The target was a 2OG-Fe dioxygenase family protein from Stutzerimonas.

Target sequence: MLHSAPATALCCASFSSLAPYYSWHIEVHQFRINASQLPASPTPEGIHRDGVNFVFMMLVNRVNIVNGETSIYDRDRRPLSSLTLAHELEAAIVNDERVLHGVTPVIQIDPELPAYRDVLVITFSKR

Starting minibinder sequence: QRPRIVLDFLYGTTEQELVDFKAAVEMAIEFYKDKKSPTGKLILSKLKTLKEFLEKKIEEARQ

Structure prediction before any mutation:
Amino acid sequence: MLHSAPATALCCASFSSLAPYYSWHIEVHQFRINASQLPASPTPEGIHRDGVNFVFMMLVNRVNIVNGETSIYDRDRRPLSSLTLAHELEAAIVNDERVLHGVTPVIQIDPELPAYRDVLVITFSKR
Amino acid sequence: QRPRIVLDFLYGTTEQELVDFKAAVEMAIEFYKDKKSPTGKLILSKLKTLKEFLEKKIEEARQ
Repeated sequence: MLHSAPATALCCASFSSLAPYYSWHIEVHQFRINASQLPASPTPEGIHRDGVNFVFMMLVNRVNIVNGETSIYDRDRRPLSSLTLAHELEAAIVNDERVLHGVTPVIQIDPELPAYRDVLVITFSKR
Repeated sequence: QRPRIVLDFLYGTTEQELVDFKAAVEMAIEFYKDKKSPTGKLILSKLKTLKEFLEKKIEEARQ
């Protein structure tokens, strides 16, 4: 299943880490979800897995938006927890092999001001 | 006692998996430690927070 989000990548890095007995593929992406015209869904396909070992998601900016709640479900799609990352110091860490996750749409507050959400996502895939 | 990780779903992750994950985080820290941009410094700060969080989770798994 292909995943897509209405997002603009602001920075990317991709590298492999060499540990004594493991190789890790690590990707760093910053996404901007623009909500200035219409509600924007960071995960338009709903709850899903990224297909990696671990996902680290950290909020960079929330500007003139509400919502964008991160929701975690077990593999049977039963809700486990949810929280809106609200401040730049807040992050979520997920074992992508054990849970599903999704993010609710973000919605513009003041229609005359830019509205967007910037999230830095780091994925860790063991080789 | 208040980690910056506010949503944590490492449930069921074994001690060895946590140790391996921490090693990957340490290598990412090494990659970012010399980055001067505001974004690079933010990433480094959060990777350090993640490392400390994993150290706590590893200790918890050992009890």

All structures and binding outcomes described here were computed predictions, not laboratory measurements.

The first variant carried glutamate in place of Val19, in the binder's first helix. Its predicted engagement of the target was essentially unchanged from that of the starting design, which remained the reference. Neither side chain made a lasting contact with the target, which probably explains why a charge could replace a hydrophobic group here.

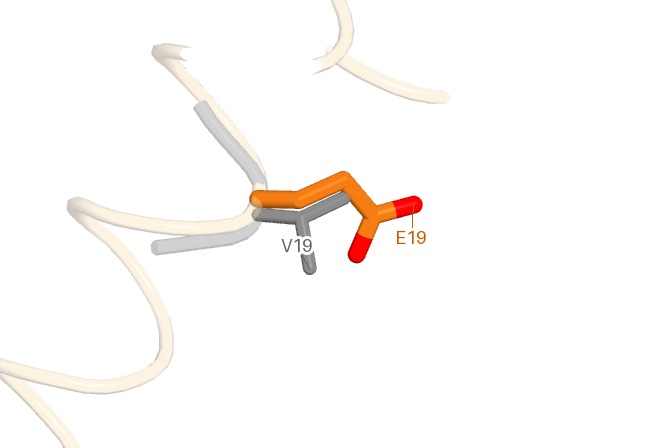
Glutamate (orange) in place of binder Val19 (gray), with no target residue (blue in close-ups) near enough to be drawn. The close-ups each come from a single predicted structure, whose polar contacts are dashed; the text counts only contacts that most of the models share.

Methionine in place of the neighboring Asp20 left predicted affinity about where it was. The aspartate had rested against target Tyr22, and the longer, nonpolar methionine reached both Tyr21 and Tyr22. Methionine generally suits aromatic surfaces, but the wider contact brought no evident advantage, and the mutation was not kept.

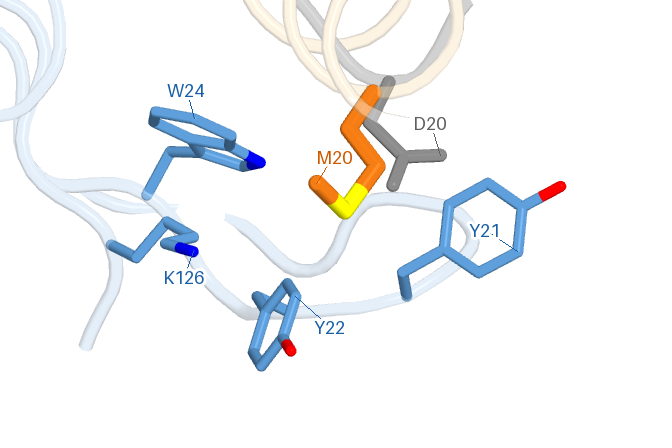
Methionine in place of binder Asp20, with target Tyr21, Tyr22, Trp24 and Lys126.

With tyrosine in place of Phe9, in the binder's strand, the modelled interface was likely as good as that of the reference. The ring still lay against target Ile72 and Leu80 but exchanged Ser81 for Val99, and the backbone hydrogen bonds to target Ile93 and Asn95 held. The site appeared to accommodate the added hydroxyl without rewarding it.

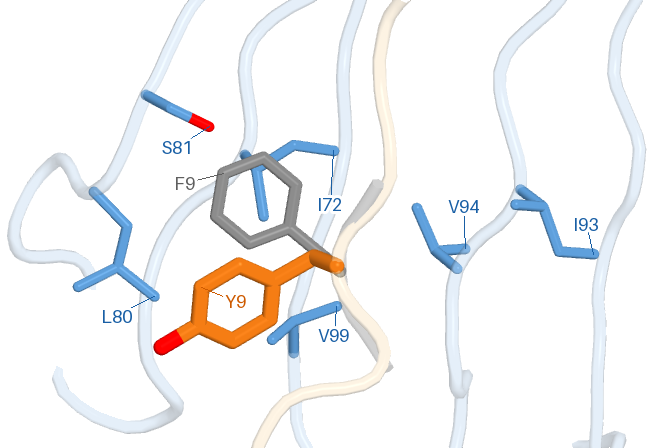
Tyrosine in place of binder Phe9, with target Ile72, Leu80, Ser81 and Val99.

Given leucine in place of Phe9, the binder was predicted to bind much as before. Leucine kept target Ile72 and both backbone hydrogen bonds, while touching target Val94 instead of Leu80 and Ser81. A hydrophobic side chain on a paired backbone thus seemed sufficient, whether aromatic or not. Phenylalanine stayed in the reference.

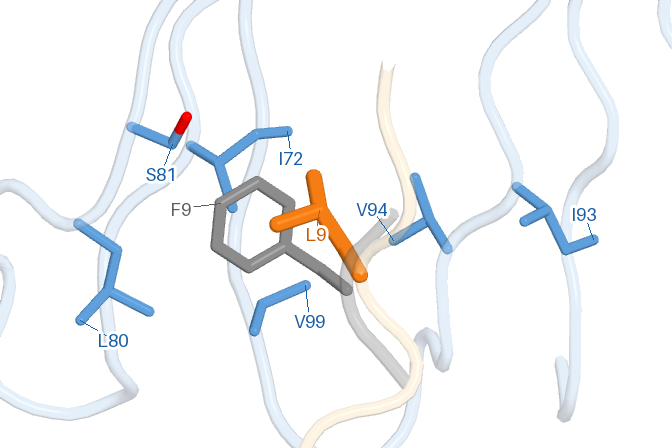
Leucine in place of binder Phe9, with target Ile72, Leu80, Ser81 and Val94.

With aspartate in place of Phe21, in the first helix, predicted engagement waned sharply. The phenyl ring had sat among target Phe54, Ile93 and Phe124, whereas aspartate only grazed Phe54 and Asn95. The binder shifted on the target, and its Arg4 and Val6 lost their backbone hydrogen bonds to target Ala91. A short, charged side chain presumably could neither fill this hydrophobic site nor shed its water cheaply. The mutation was discarded.

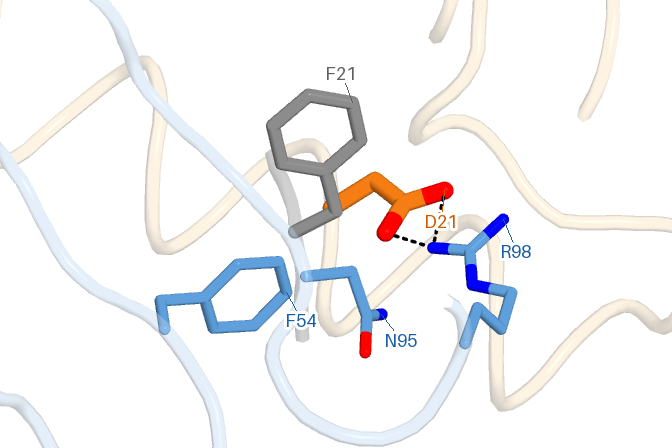
Aspartate in place of binder Phe21, with the earlier binder superimposed on the new pose beside target Phe54, Asn95 and Arg98.

Leucine in place of Phe53, in the second helix, boosted predicted affinity. Phenylalanine had leaned on target Ile93, which the smaller leucine scarcely reached. Meanwhile, binder Val6 left target Leu83 and Glu90 for Phe56 and Ile93, and binder Ile5 took over from Arg4 in hydrogen bonding to the backbone of target Ala91. The gain may therefore have come from a resettling of the binder's N-terminal segment more than from leucine's own contacts. This variant became the reference.

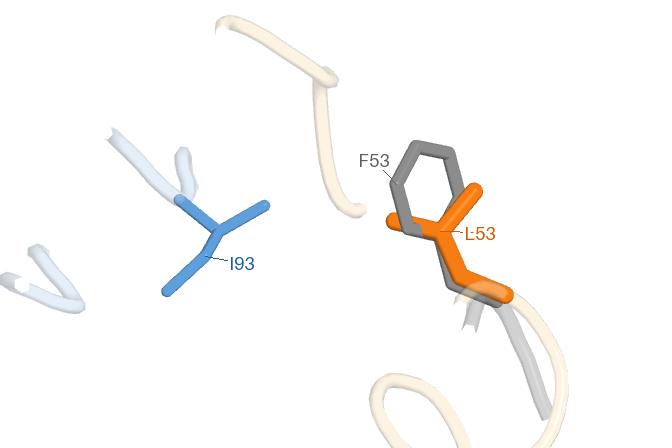
Leucine in place of binder Phe53, with target Ile93.

Valine in place of Ile43, also in the second helix, gave a modelled interface likely on a par with the new reference. Although one carbon smaller, valine maintained the contact with target Leu120 and also touched Met58. Either branched side chain appeared to suit this nonpolar patch, and isoleucine was retained.

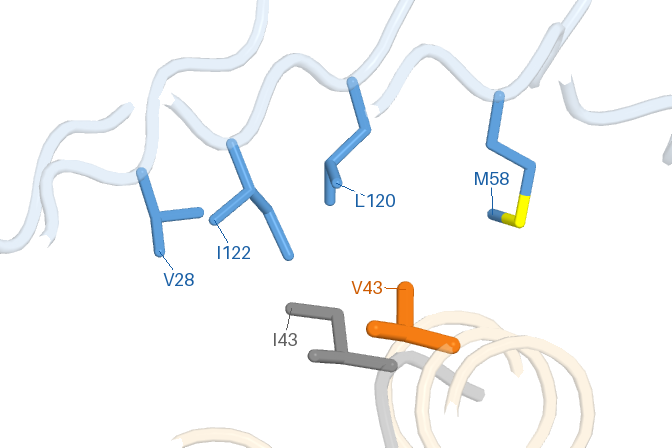
Valine in place of binder Ile43, with target Val28, Met58, Leu120 and Ile122.

Carrying histidine in place of Phe31, in the first helix, the binder was expected to bind about as readily as before. Both residues lay against target Phe15, suggesting that a more polar flat ring could serve the same purpose. The reference did not change.

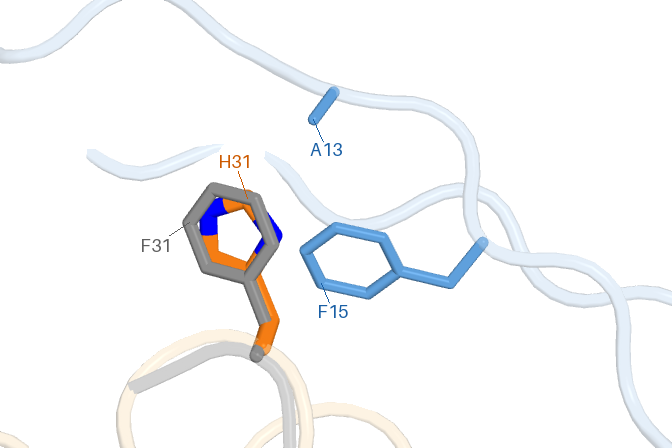
Histidine in place of binder Phe31, with target Ala13 and Phe15.

With proline in place of Tyr11, in the loop after the binder's strand, predicted engagement weakened. Tyrosine had covered target Leu80 and Val99, while proline only brushed Arg98, and binder Val6 came away from target Phe56 and Ile93. Proline restricts the backbone and lacks an amide hydrogen, so the cost may have reflected an altered loop shape rather than the missing ring alone. It was not carried forward.

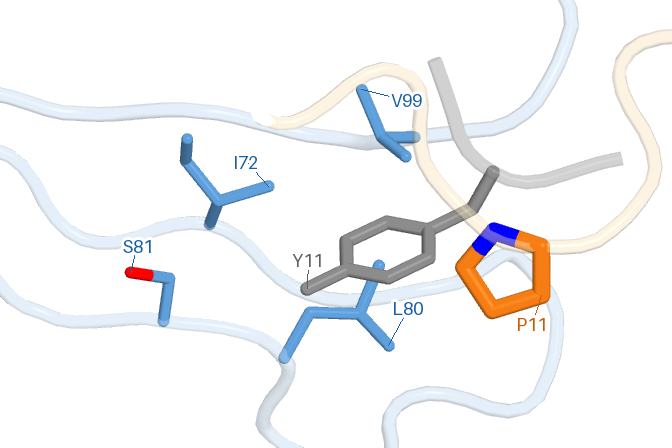
Proline in place of binder Tyr11, with target Ile72, Leu80, Ser81 and Val99.

Methionine in place of Tyr11 spared predicted affinity without improving on the reference. It preserved the contact with target Leu80 but not the one with Val99. The position evidently did not require an aromatic ring, at least when the residue allowed ordinary backbone freedom.

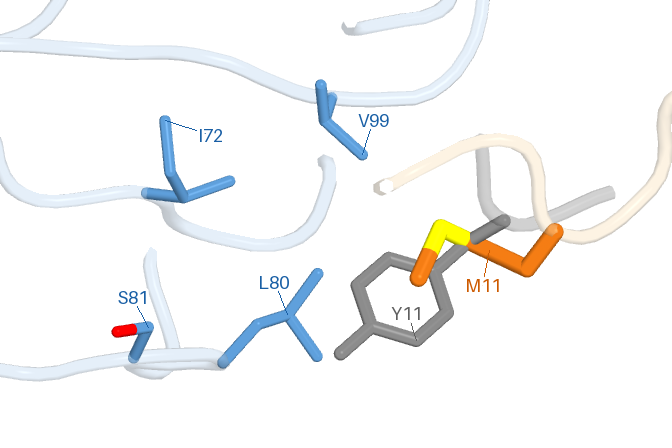
Methionine in place of binder Tyr11, with target Ile72, Leu80, Ser81 and Val99.

For phenylalanine in place of Tyr11, the computed interface likely matched that of the reference. Like proline, phenylalanine gave up the packing against target Leu80 and Val99 and made only a glancing contact with Arg98. That it did so without penalty pointed to backbone restriction as the likelier cause of the proline result. Tyrosine was retained.

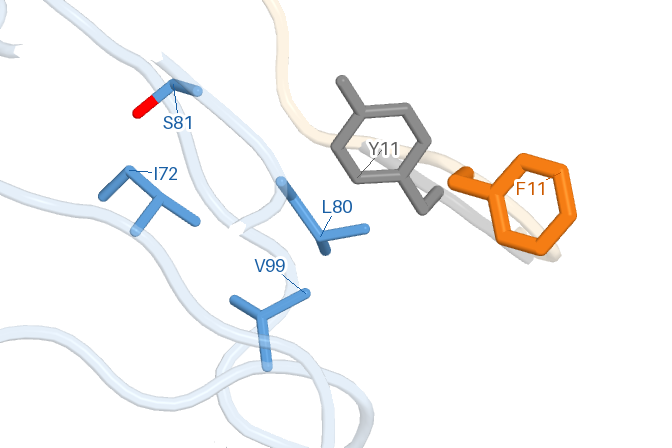
Phenylalanine in place of binder Tyr11, with target Ile72, Leu80, Ser81 and Val99.

With tyrosine in place of Asp20, the binder was predicted to bind as before, and the reference stood. The new ring met target Tyr22, as the aspartate had. Acidic, aliphatic and aromatic residues had now fared alike at this first-helix position, suggesting that its chemistry mattered little.

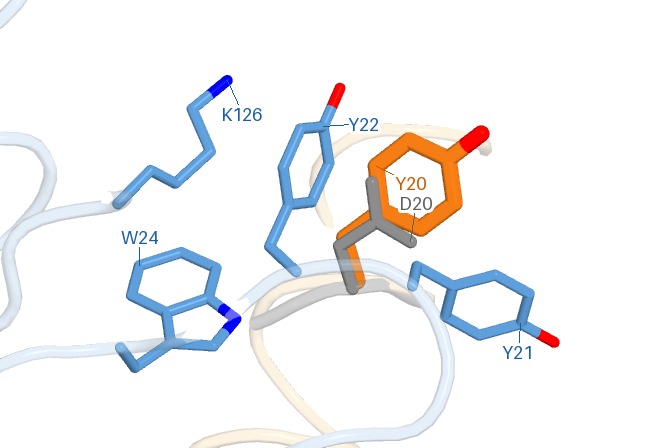
Tyrosine in place of binder Asp20, with target Tyr21, Tyr22, Trp24 and Lys126.

In the variant with serine in place of Ile5, in the N-terminal loop, predicted engagement persisted at about the same level. Isoleucine had touched target Glu90 and formed a backbone hydrogen bond with Ala91, whereas serine made only marginal contact with Ala91. New contacts of binder Val6 with target Ala92 and binder Phe9 with target Thr84 may have offset the loss. The mutation was not adopted.

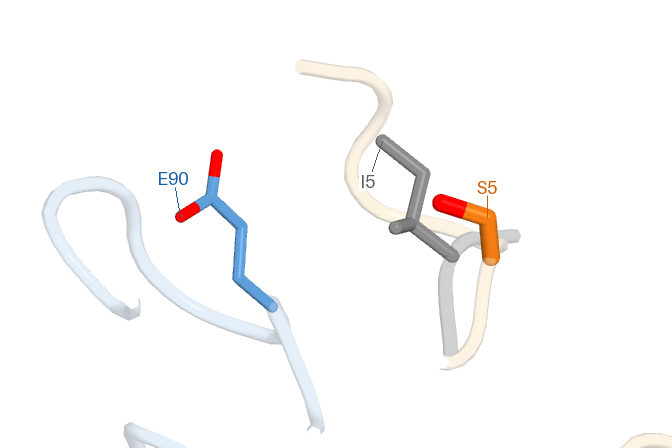
Serine in place of binder Ile5, with target Glu90.

Serine in place of Arg2, near the binder's N terminus, had little effect on predicted affinity and was also set aside. Neither residue stayed in contact with the target, so the positive charge appeared dispensable.

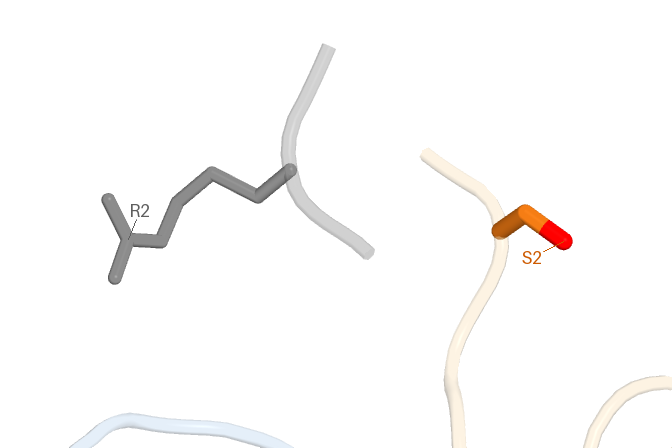
Serine in place of binder Arg2, with the earlier binder superimposed on the new pose and no target residue near enough to be drawn.

Isoleucine in place of Leu10, just after the binder's strand, gave a modelled interface likely worse than that of the reference. Both isomers contacted target Phe54 and Ile93, but isoleucine touched Val94 instead of Asn95, and binder Val6 moved from target Phe56 and Ile93 to Glu90. Branching closer to the backbone may have fitted this site less well, although the contacts did not establish a cause. Leucine was kept.

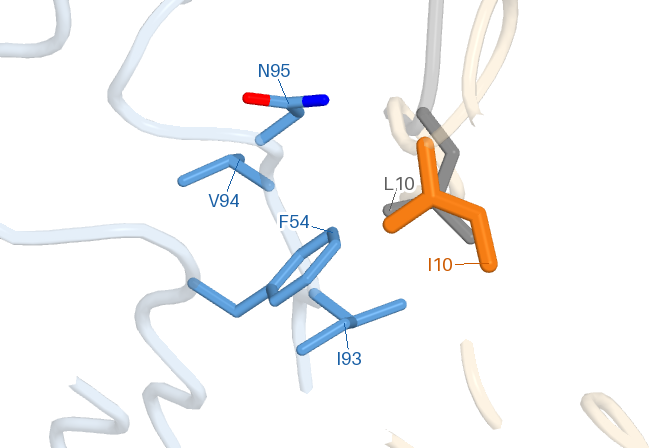
Isoleucine in place of binder Leu10, with target Phe54, Ile93, Val94 and Asn95.

Given phenylalanine in place of Ala24, in the first helix, the binder was predicted to bind far less readily. Alanine had sat against target Trp24, and the ring additionally reached target Ile26 and Phe124. However, binder Ile5 lost its backbone hydrogen bond to target Ala91, and binder Val6 left target Phe56 and Ile93. The bulky ring probably crowded a spot where the helix approached the target closely, outweighing its added contacts. The mutation was discarded.

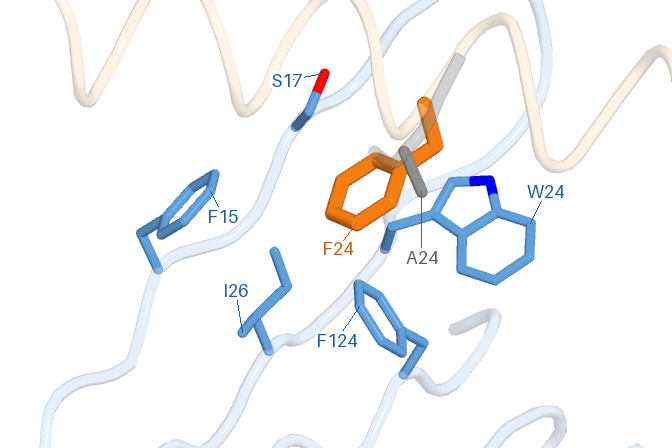
Phenylalanine in place of binder Ala24, with target Phe15, Ser17, Trp24, Ile26 and Phe124.

With glycine in place of Leu7, in the binder's strand, predicted engagement intensified. The side-chain contacts with target Leu83 and Ala92 disappeared, but the backbone hydrogen bonds to Ala91 and Ile93 survived. Binder Arg4 regained its backbone bond to target Ala91 from Ile5, which now lay against target Phe56 and Ala91, while binder Val6 left target Phe56 and Ile93. Glycine usually destabilizes strands, yet here it may have let the chain settle more comfortably. This explanation was tentative, since partly similar rearrangements had accompanied poorer variants. The new reference carried both Gly7 and Leu53.

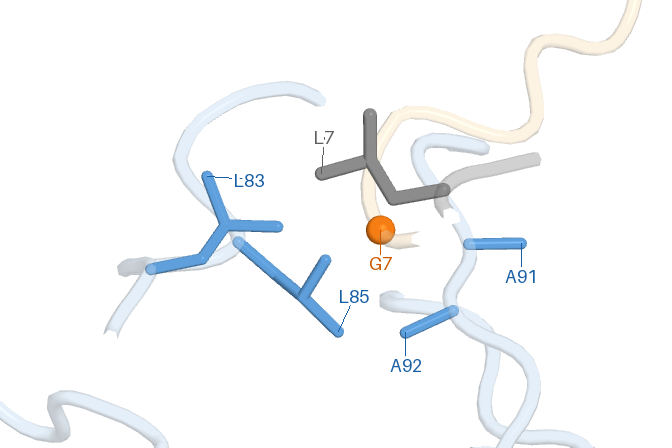
Glycine in place of binder Leu7, with target Leu83, Leu85, Ala91 and Ala92.

Alanine in place of Lys46, in the second helix, raised predicted affinity. Lysine had stretched across target Phe56, Met58 and Leu89 and donated a hydrogen bond to the Leu89 backbone, whereas alanine kept only Phe56 and Met58. Binder Arg4 now formed a backbone hydrogen bond with target Leu89, and binder Pro3 and Ile43 gained contacts with target Met58 and Val28, respectively. Removing a long, charged side chain from this hydrophobic surface plausibly made room for the N-terminal segment to extend its pairing. The mutation was kept.

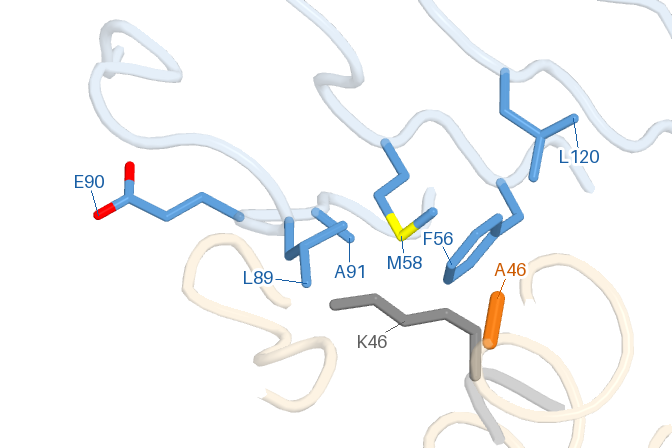
Alanine in place of binder Lys46, with target Phe56, Met58, Leu89, Glu90 and Ala91.

The best design overall combined glycine in place of Leu7, alanine in place of Lys46 and leucine in place of Phe53. It was predicted to bind far better than the starting design, and its interface was modelled with confidence.

Final sequence: QRPRIVGDFLYGTTEQELVDFKAAVEMAIEFYKDKKSPTGKLILSALKTLKELLEKKIEEARQ

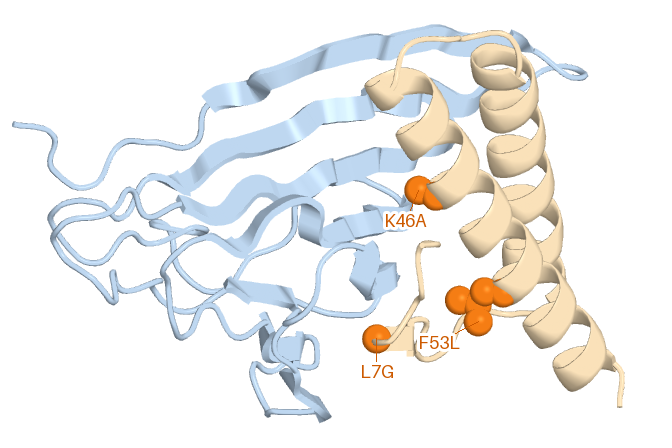
The whole final complex, with the target in pale blue, the binder in pale orange and the mutated positions as orange spheres.

Taken together, the predictions favored a binder that paired its backbone with the target from Leu89 to Asn95 and covered the adjoining hydrophobic sheet with two helices. Binder Arg4, Val6, Gly7 and Phe9 supplied the pairing, with phenylalanine, tyrosine or leucine all serving at position 9. The preferred side chains were a large hydrophobic ring at position 21, against target Phe54, Ile93 and Phe124, and leucine at position 10. A ring at position 31 and a branched aliphatic residue at 43 sufficed against target Phe15 and Leu120, respectively. Binder Val25, Leu47 and Leu50 extended the nonpolar face, and Glu17 formed a salt bridge with target Arg98, although none of these was varied.

Elsewhere the predictions favored modest size: glycine at binder position 7, alanine at 24 and 46, and leucine over phenylalanine at 53. Positions 2, 5, 19 and 20 tolerated the replacements tried. The changes to avoid were a short, charged residue at 21 and bulk at 24, followed by proline at 11 and isoleucine at 10.